# Recognizing a Strand Edge on a Grass Protein

The surface covered by the binder consists of an exposed β-strand edge and an adjoining, largely nonpolar patch bordered by helices and loops. It belongs to an endonuclease/exonuclease/phosphatase domain-containing protein from the Pooideae grasses.

Target sequence: GTKTISYGCVGGDFNEVLHAWEKEGGVPRSQRCLDNFKEAFEYCELGDLGFAGDAFMWRNNSHTAEKYIKERLDHVVATQGWCARFPAYRVVNGDPRHSDHRPIIIDTAGAAAVRRN

Starting sequence of the 73-residue minibinder: PPPKIKERTVNGQTLTGTISEESLRRAAEDGSAEMSLRMGNMTIIIILRNVSKEEAEEQYDANIDFLERIMNQ

The two are predicted to dock like this:
């Protein structure tokens, strides 16, 4: 039968990471934890859209380098249909060290604008 | 006219989506629309290009429902 194509793009603080490199410092995430998060997106048929700017939108407030922790907990994900509709998308992470009010910006033609230069 | 606002509460967190009537008029005129999604201190701005007013409304509704669905996992 006819299926409604699901179009969706969402971002937010999922409080998890997809890959071991997305956390620096502290106790590494277990492989089970990484796999569970990946499987949740795969089950929903979602792909991570990546980013430009700082990967590590969360950081602890440690003054000691060996206790400093940073993590990529904020992700933008979308369905394949959304990506097919907006193939020139660009995701820009705000810089958390300059302002906690800066948003994540998803521009559906942002990659095309960069190429024009 | 006032903007379209939708709110959802999922697991004690509130998410809010907003799209202004001005943004919807711009979609009809030049194909560009802007919406915001907010959850806690995180703000996501989505800038749509090459969309009709109807598609901007569909994206707005779909993105809010989509965020709610993911938050319920």
């Amino acid at each position: 039968g006819t299926k409604t194509i699901s179009y969706g793009c969402v971002g937010g603080d999922f409080n998890e990471v997809l890959h071991a490199w997305e956390k620096e410092g502290g106790v590494p995430r277990s492989q089970r934890c990484l796999d569970n998060f990946k499987e949740a997106f795969e089950y929903c048929e979602l792909g991570d859209l990546g980013f430009a700017g700082d990967a590590f939108m969360w950081r602890n407030n440690s003054h000691t380098a060996e206790k400093y922790i940073k993590e990529r907990l904020d992700h933008v994900v979308a369905t394949q249909g959304w990506c097919a509709r907006f193939p020139a998308y660009r995701v820009v992470n705000g810089d958390p060290r300059h302002s906690d009010h800066r948003p994540i910006i998803i521009d559906t033609a942002g990659a095309a604008a960069v190429r024009r230069n | 006219p006032p903007p379209k606002i939708k709110e959802r509460t999922v697991n004690g967190q509130t998410l809010t989506g907003t799209i202004s009537e001005e943004s919807l008029r711009r979609a009809a005129e030049d194909g560009s629309a802007e919406m915001s999604l907010r959850m806690g201190n995180m703000t996501i701005i989505i800038i749509l290009r090459n969309v009709s007013k109807e598609e901007a409304e569909e994206q707005y509704d779909a993105n809010i429902d989509f965020l709610e669905r993911i938050m319920n996992q």

The binder's fourth strand pairs with the target backbone from Ile104 to Thr108, while its second helix lies across target Val10, Phe14 and Leu46. All structures and effects described here are model predictions, untested by experiment. Each mutant is compared with the parent sequence, the best design up to that point.

## 1. V51D

The V51D mutant is predicted to bind far more weakly and is discarded. Val51, in a binder loop, rests against target Phe86. With aspartate, no reliable complex emerges, so contacts cannot explain the loss. A charge held so close to the backbone may be hard to accommodate here.

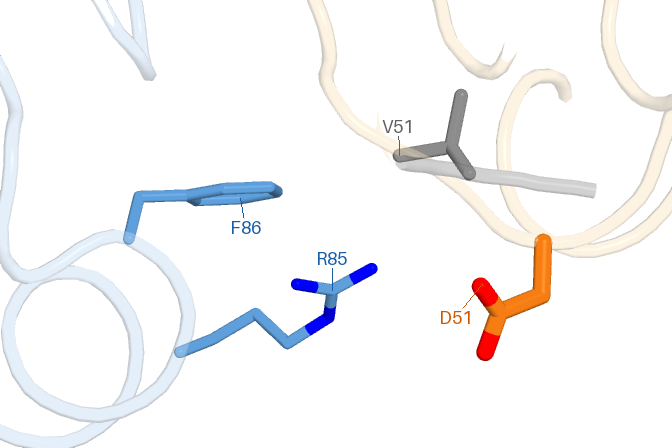
V51D overlaid on the parent pose near target Arg85 and Phe86, with the old side chain gray, the new one orange and target residues blue. The close-ups each come from a single predicted structure, whose polar contacts are dashed; the description keeps to bonds found in a majority of the models.

## 2. N63T

With N63T, predicted binding is essentially unchanged, and the parent stays. Asn63, on the binder's second helix, hydrogen-bonds to the backbone of target Cys9, which the shorter threonine only grazes. That bond apparently contributes little.

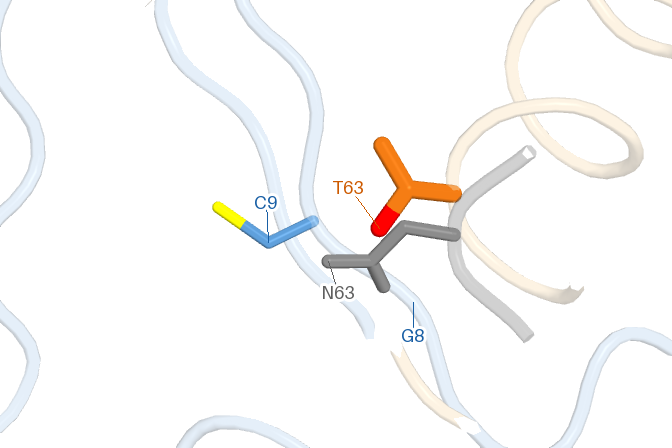
N63T beside target Gly8 and Cys9.

## 3. V51E

V51E is level with the parent by the score and is not kept. The loop residue trades packing on target Phe86 for a salt bridge to Arg85. Elsewhere, the binder gains packing on target His101 and Gly12 but loses hydrogen bonds to Arg85 and Trp82. Glutamate's extra reach may let it pair its charge where aspartate cannot.

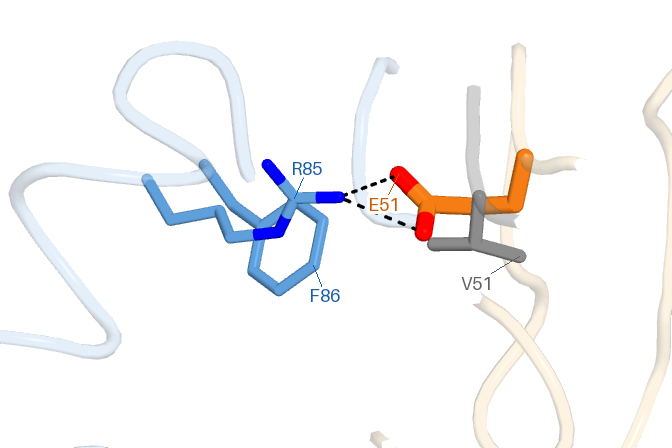
V51E with target Arg85 and Phe86.

## 4. I45V

The I45V mutant is expected to be a weaker binder, so isoleucine stays. Both residues hydrogen-bond through the fourth strand's backbone to target Ile104 and Ile106, but valine, one carbon smaller, no longer packs against Pro103. Side-chain reach seems to matter even with the pairing intact.

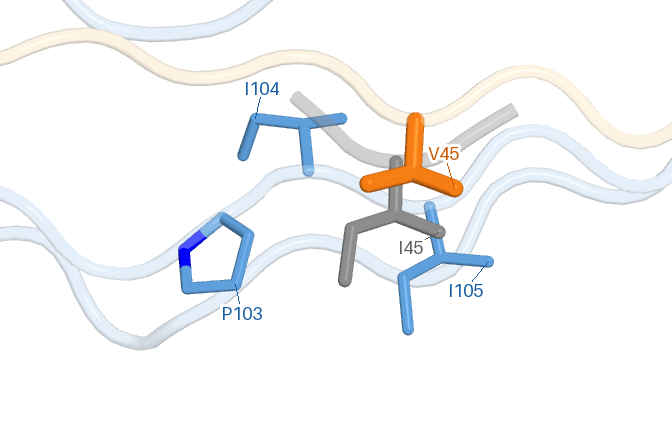
I45V alongside target Pro103, Ile104 and Ile105.

## 5. L67S

L67S makes no appreciable difference to predicted binding and is set aside. Leu67, on the second helix, covers target Val10, whereas serine hardly reaches it. Binder Met42 also loses contact with target Asp74. In this parent, the leucine's packing appears dispensable.

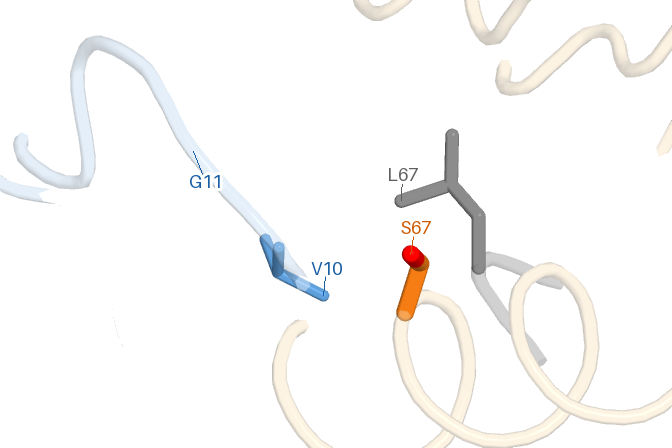
L67S near target Val10 and Gly11.

## 6. T43V

The T43V mutant is expected to bind about as well as the parent, which is retained. Valine, similar to threonine in shape, preserves the fourth strand's backbone bond to target Ile104. Packing on Pro103 disappears, while binder Arg38 gains a hydrogen bond to target His101, perhaps in compensation.

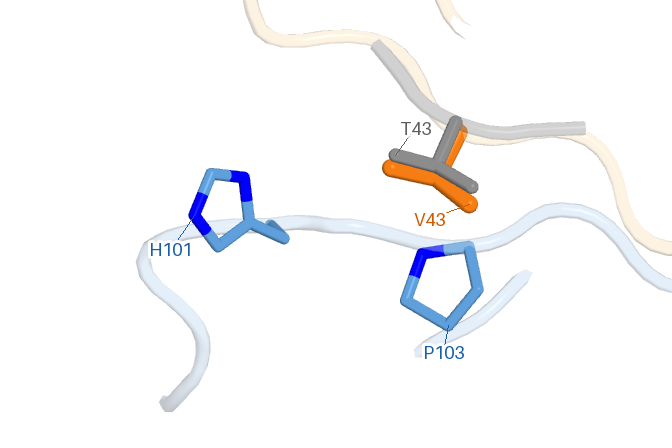
T43V near target His101 and Pro103.

## 7. N63L and I64L

Together, N63L and I64L are predicted to bind more tightly, and this mutant becomes the parent sequence. On the second helix, Leu63 replaces the hydrogen bond to target Cys9 with packing on Val10. Position 64 has no persistent target contact before or after.

New contacts also join binder Met39 to target Gly12, Glu55 to target Tyr7, and Leu67 to target Phe14. Better coverage of the nonpolar patch is a plausible cause, although neither edit can be credited alone.

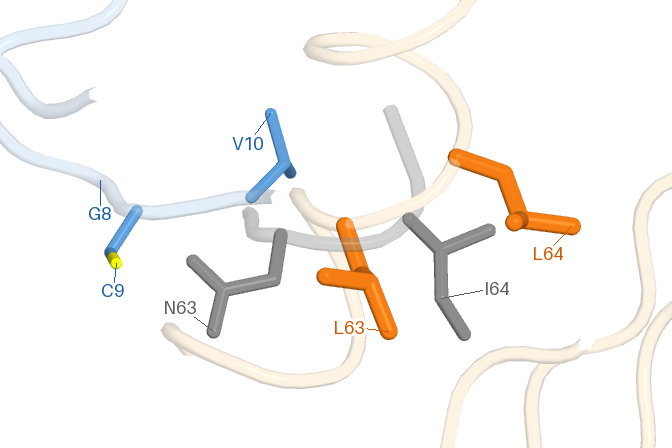
N63L and I64L with target Gly8, Cys9 and Val10.

## 8. I46Q

I46Q is superior by the score and is carried forward. Isoleucine at this fourth-strand position packs only on target Ile106. Glutamine keeps that contact, adds packing on Cys9 and hydrogen-bonds to the Cys9 backbone. Its methylenes probably preserve the nonpolar fit while its amide satisfies a polar group that isoleucine cannot.

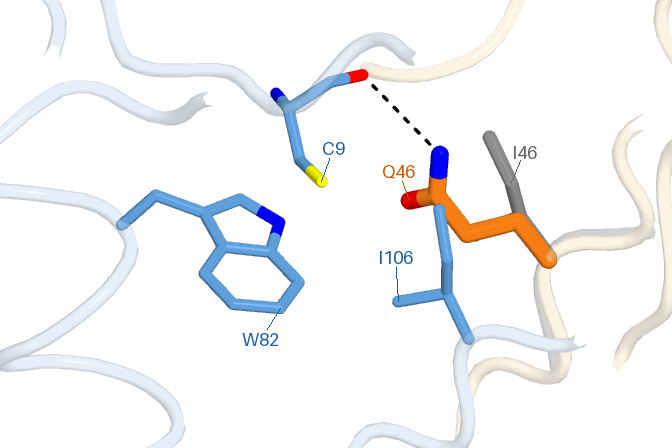
I46Q among target Cys9, Trp82 and Ile106.

## 9. I47A and E55Y

Combining I47A with E55Y gives a mutant expected to be a much weaker binder, and both edits are dropped. In the fourth strand, Ala47 retains contact with target Ile105 and Ile106 but loses packing on Asp107 and hydrogen bonds to Thr108. On the second helix, Tyr55 gives up glutamate's salt bridge to target Arg85 and hydrogen bond to Tyr7. It instead packs on Tyr7, Trp82 and Phe86 and hydrogen-bonds to Trp82.

Despite some new contacts elsewhere, binder Met42 and Thr43 both lose their hold on target Ile104. The strand pairing seems to fray at both ends, but blame cannot be divided between the edits.

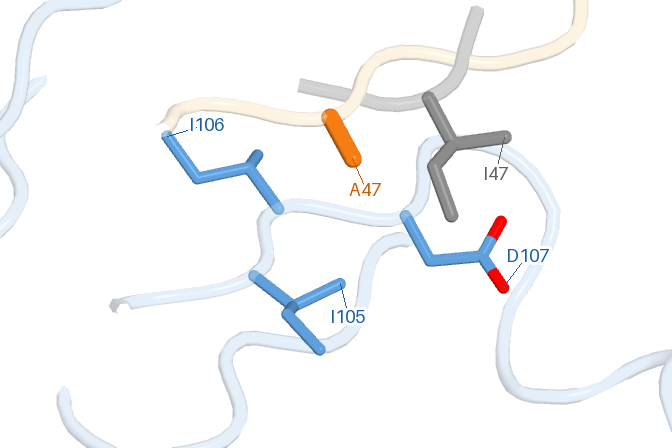
I47A against target Ile105, Ile106 and Asp107.

## 10. E55M

Predicted binding is far weaker with E55M, and the parent stands. Methionine packs on target Arg85 and Phe86 but replaces neither the salt bridge nor the hydrogen bond to Tyr7. Binder Asn50 also loses its bond to target Arg85, and Gln59 its contacts with target Tyr7. Glu55 probably anchors a polar network for which packing is a poor substitute, consistent with the tyrosine mutant.

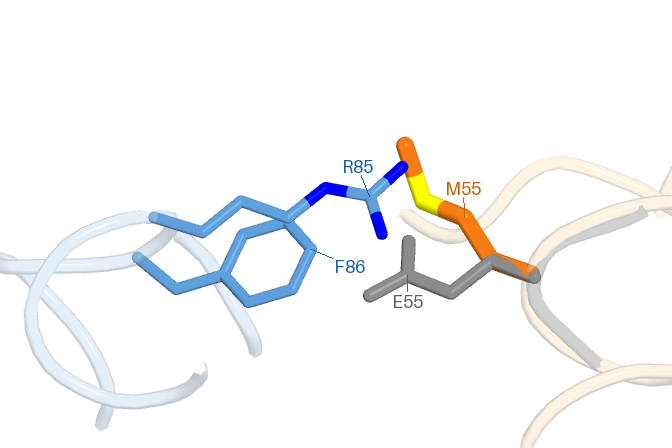
E55M near target Arg85 and Phe86, with the old binder overlaid on the new pose.

## 11. E58M and I70E

The mutant carrying E58M and I70E is greatly inferior by the score and is abandoned. Both sites lie on the second helix, where Glu58 has no lasting target contact and Ile70 nestles against target Phe14, Phe41 and Leu46. The mutant has no dependable pose. Burying a carboxylate among these nonpolar residues is a likely cost, though E58M may contribute.

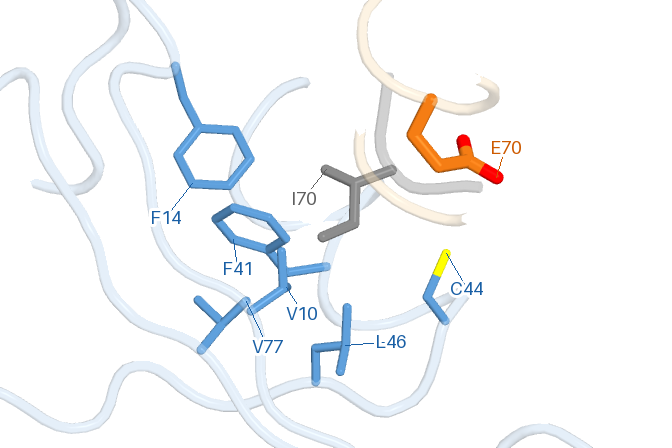
I70E with target Val10, Phe14, Phe41, Cys44, Leu46 and Val77.

## 12. I44T

The I44T mutant is expected to be a stronger binder and becomes the parent sequence. Threonine, β-branched like isoleucine and well suited to the fourth strand, still packs on target Gly11 and Ile106 but leaves Ile104. Binder Ile45 gains contact with target Ile105. A smaller side chain may let the strand settle better, although the contacts do not clearly explain the gain.

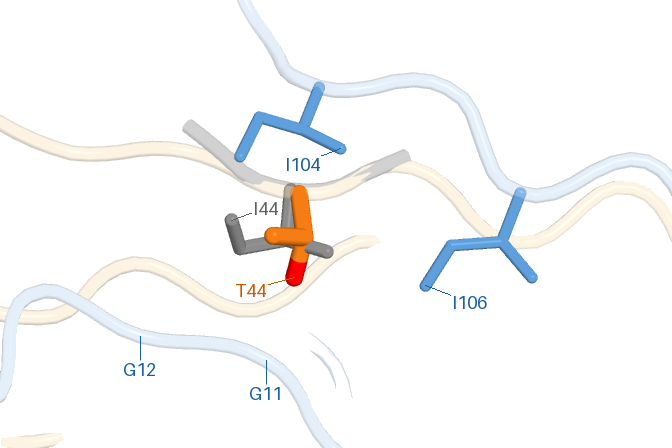
I44T among target Gly11, Gly12, Ile104 and Ile106.

## 13. L37Q

L37Q is predicted to bind more weakly and is not adopted. Leu37, on the binder's third strand, only brushes target Val10 and Gly11. Glutamine packs on Val10 and hydrogen-bonds to the Gly11 backbone, while binder Met39 reaches target Phe14. These gains leave the decline unexplained, though the leucine may support the binder's own fold.

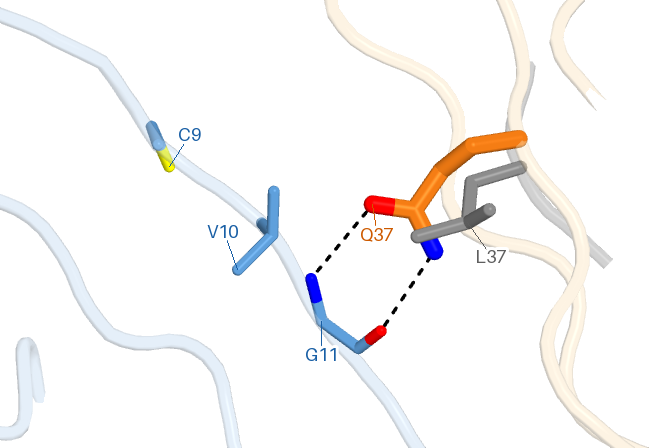
L37Q beside target Cys9, Val10 and Gly11.

## 14. V51T

The score does not separate V51T from the parent, so valine remains. Threonine leaves target Phe86 and only skims Arg85. Binder Leu48 takes up packing on Phe86, possibly compensating, while Ile47 loses contact with target Ile105. As with glutamate, the loop tolerates some polarity.

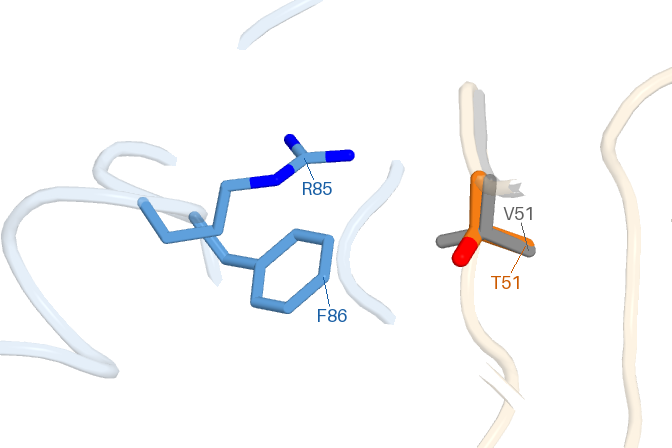
V51T near target Arg85 and Phe86.

## 15. I70H

With I70H, the design is expected to be a far weaker binder, and the edit is rejected. Histidine contacts target Cys44 in place of Phe14, Phe41 and Leu46. Along the same binder helix, Glu55 and Gln59 lose hydrogen bonds to target Tyr7, and Phe66 leaves target Val10. A polar ring apparently suits the nonpolar pocket poorly and unsettles the helix, in keeping with the mutant containing I70E.

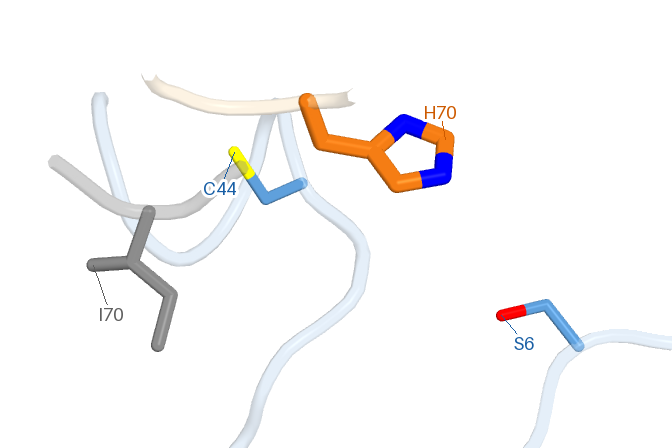
I70H near target Ser6 and Cys44, with the old binder overlaid on the new pose.

## 16. R69A

Predicted binding holds steady with R69A, which is not carried forward. Arg69, late in the second helix, leans on target Cys44, and alanine scarcely reaches it. This peripheral contact seems to count for little.

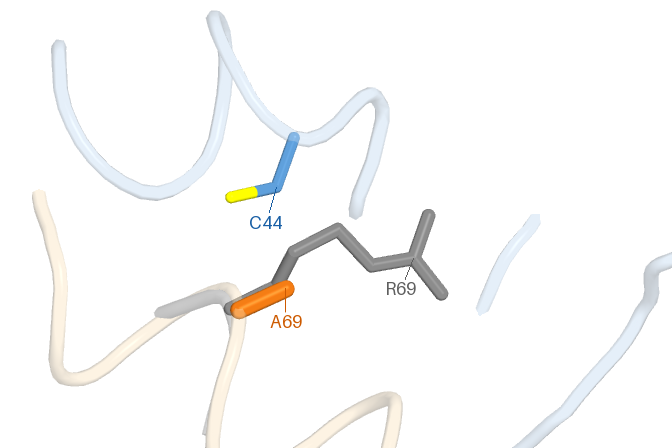
R69A beside target Cys44.

## 17. L63I and L67M

The L63I and L67M mutant is comparable by the score, leaving the parent in place. On the second helix, Ile63 loses close packing on target Val10, while Met67 preserves leucine's contacts with Val10 and Phe14. Binder Thr44 gains a hydrogen bond to the target Gly11 backbone, and Ala62 and Phe66 add packing. These changes may offset one another.

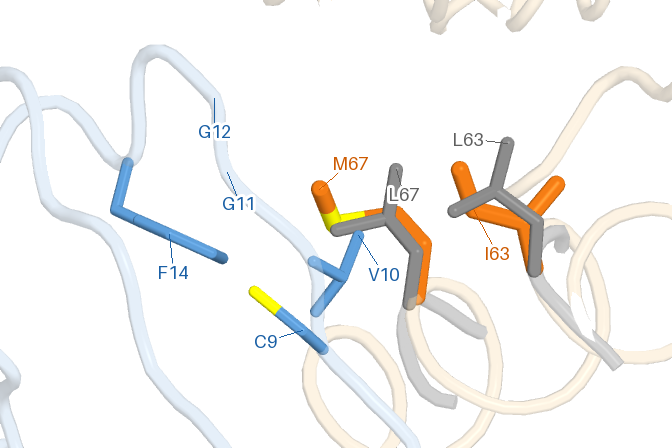
L63I and L67M with target Cys9, Val10, Gly11, Gly12 and Phe14.

## What the target asks of a binder

The best design carries I44T, I46Q, N63L and I64L. It has a confidently modelled interface and is predicted to bind far more tightly than the starting design.

Final sequence: PPPKIKERTVNGQTLTGTISEESLRRAAEDGSAEMSLRMGNMTTIQILRNVSKEEAEEQYDALLDFLERIMNQ

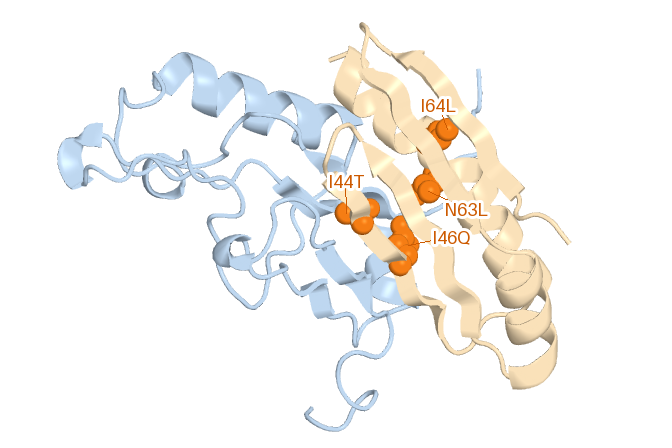
The final complex, with the target pale blue, the binder pale orange and side chains that differ from the start as orange spheres.

The predictions favor a binder strand paired with the target backbone from Ile104 to Thr108. Along it, they prefer a small β-branched threonine at binder position 44, an isoleucine at 45 long enough to reach target Pro103, and a glutamine at 46 bonded to the target Cys9 backbone. Ile47 is prudent to keep, though it is never changed alone.

On the binder helix, they favor glutamate at 55 to engage target Arg85 and Tyr7, and nonpolar isoleucine at 70 against target Phe14, Phe41 and Leu46. Leucines at 63 and 64 are supported as a pair. Binder positions 43, 67 and 69 accept the substitutions tried, and 51 accepts glutamate or threonine.

The predictions argue against aspartate at binder position 51, glutamine at 37, a shorter side chain at 45, loss of the charge at 55 and polar residues at 70. Added contacts alone do not ensure tighter predicted binding, and seem most useful when the strand pairing and both helix anchors stay intact.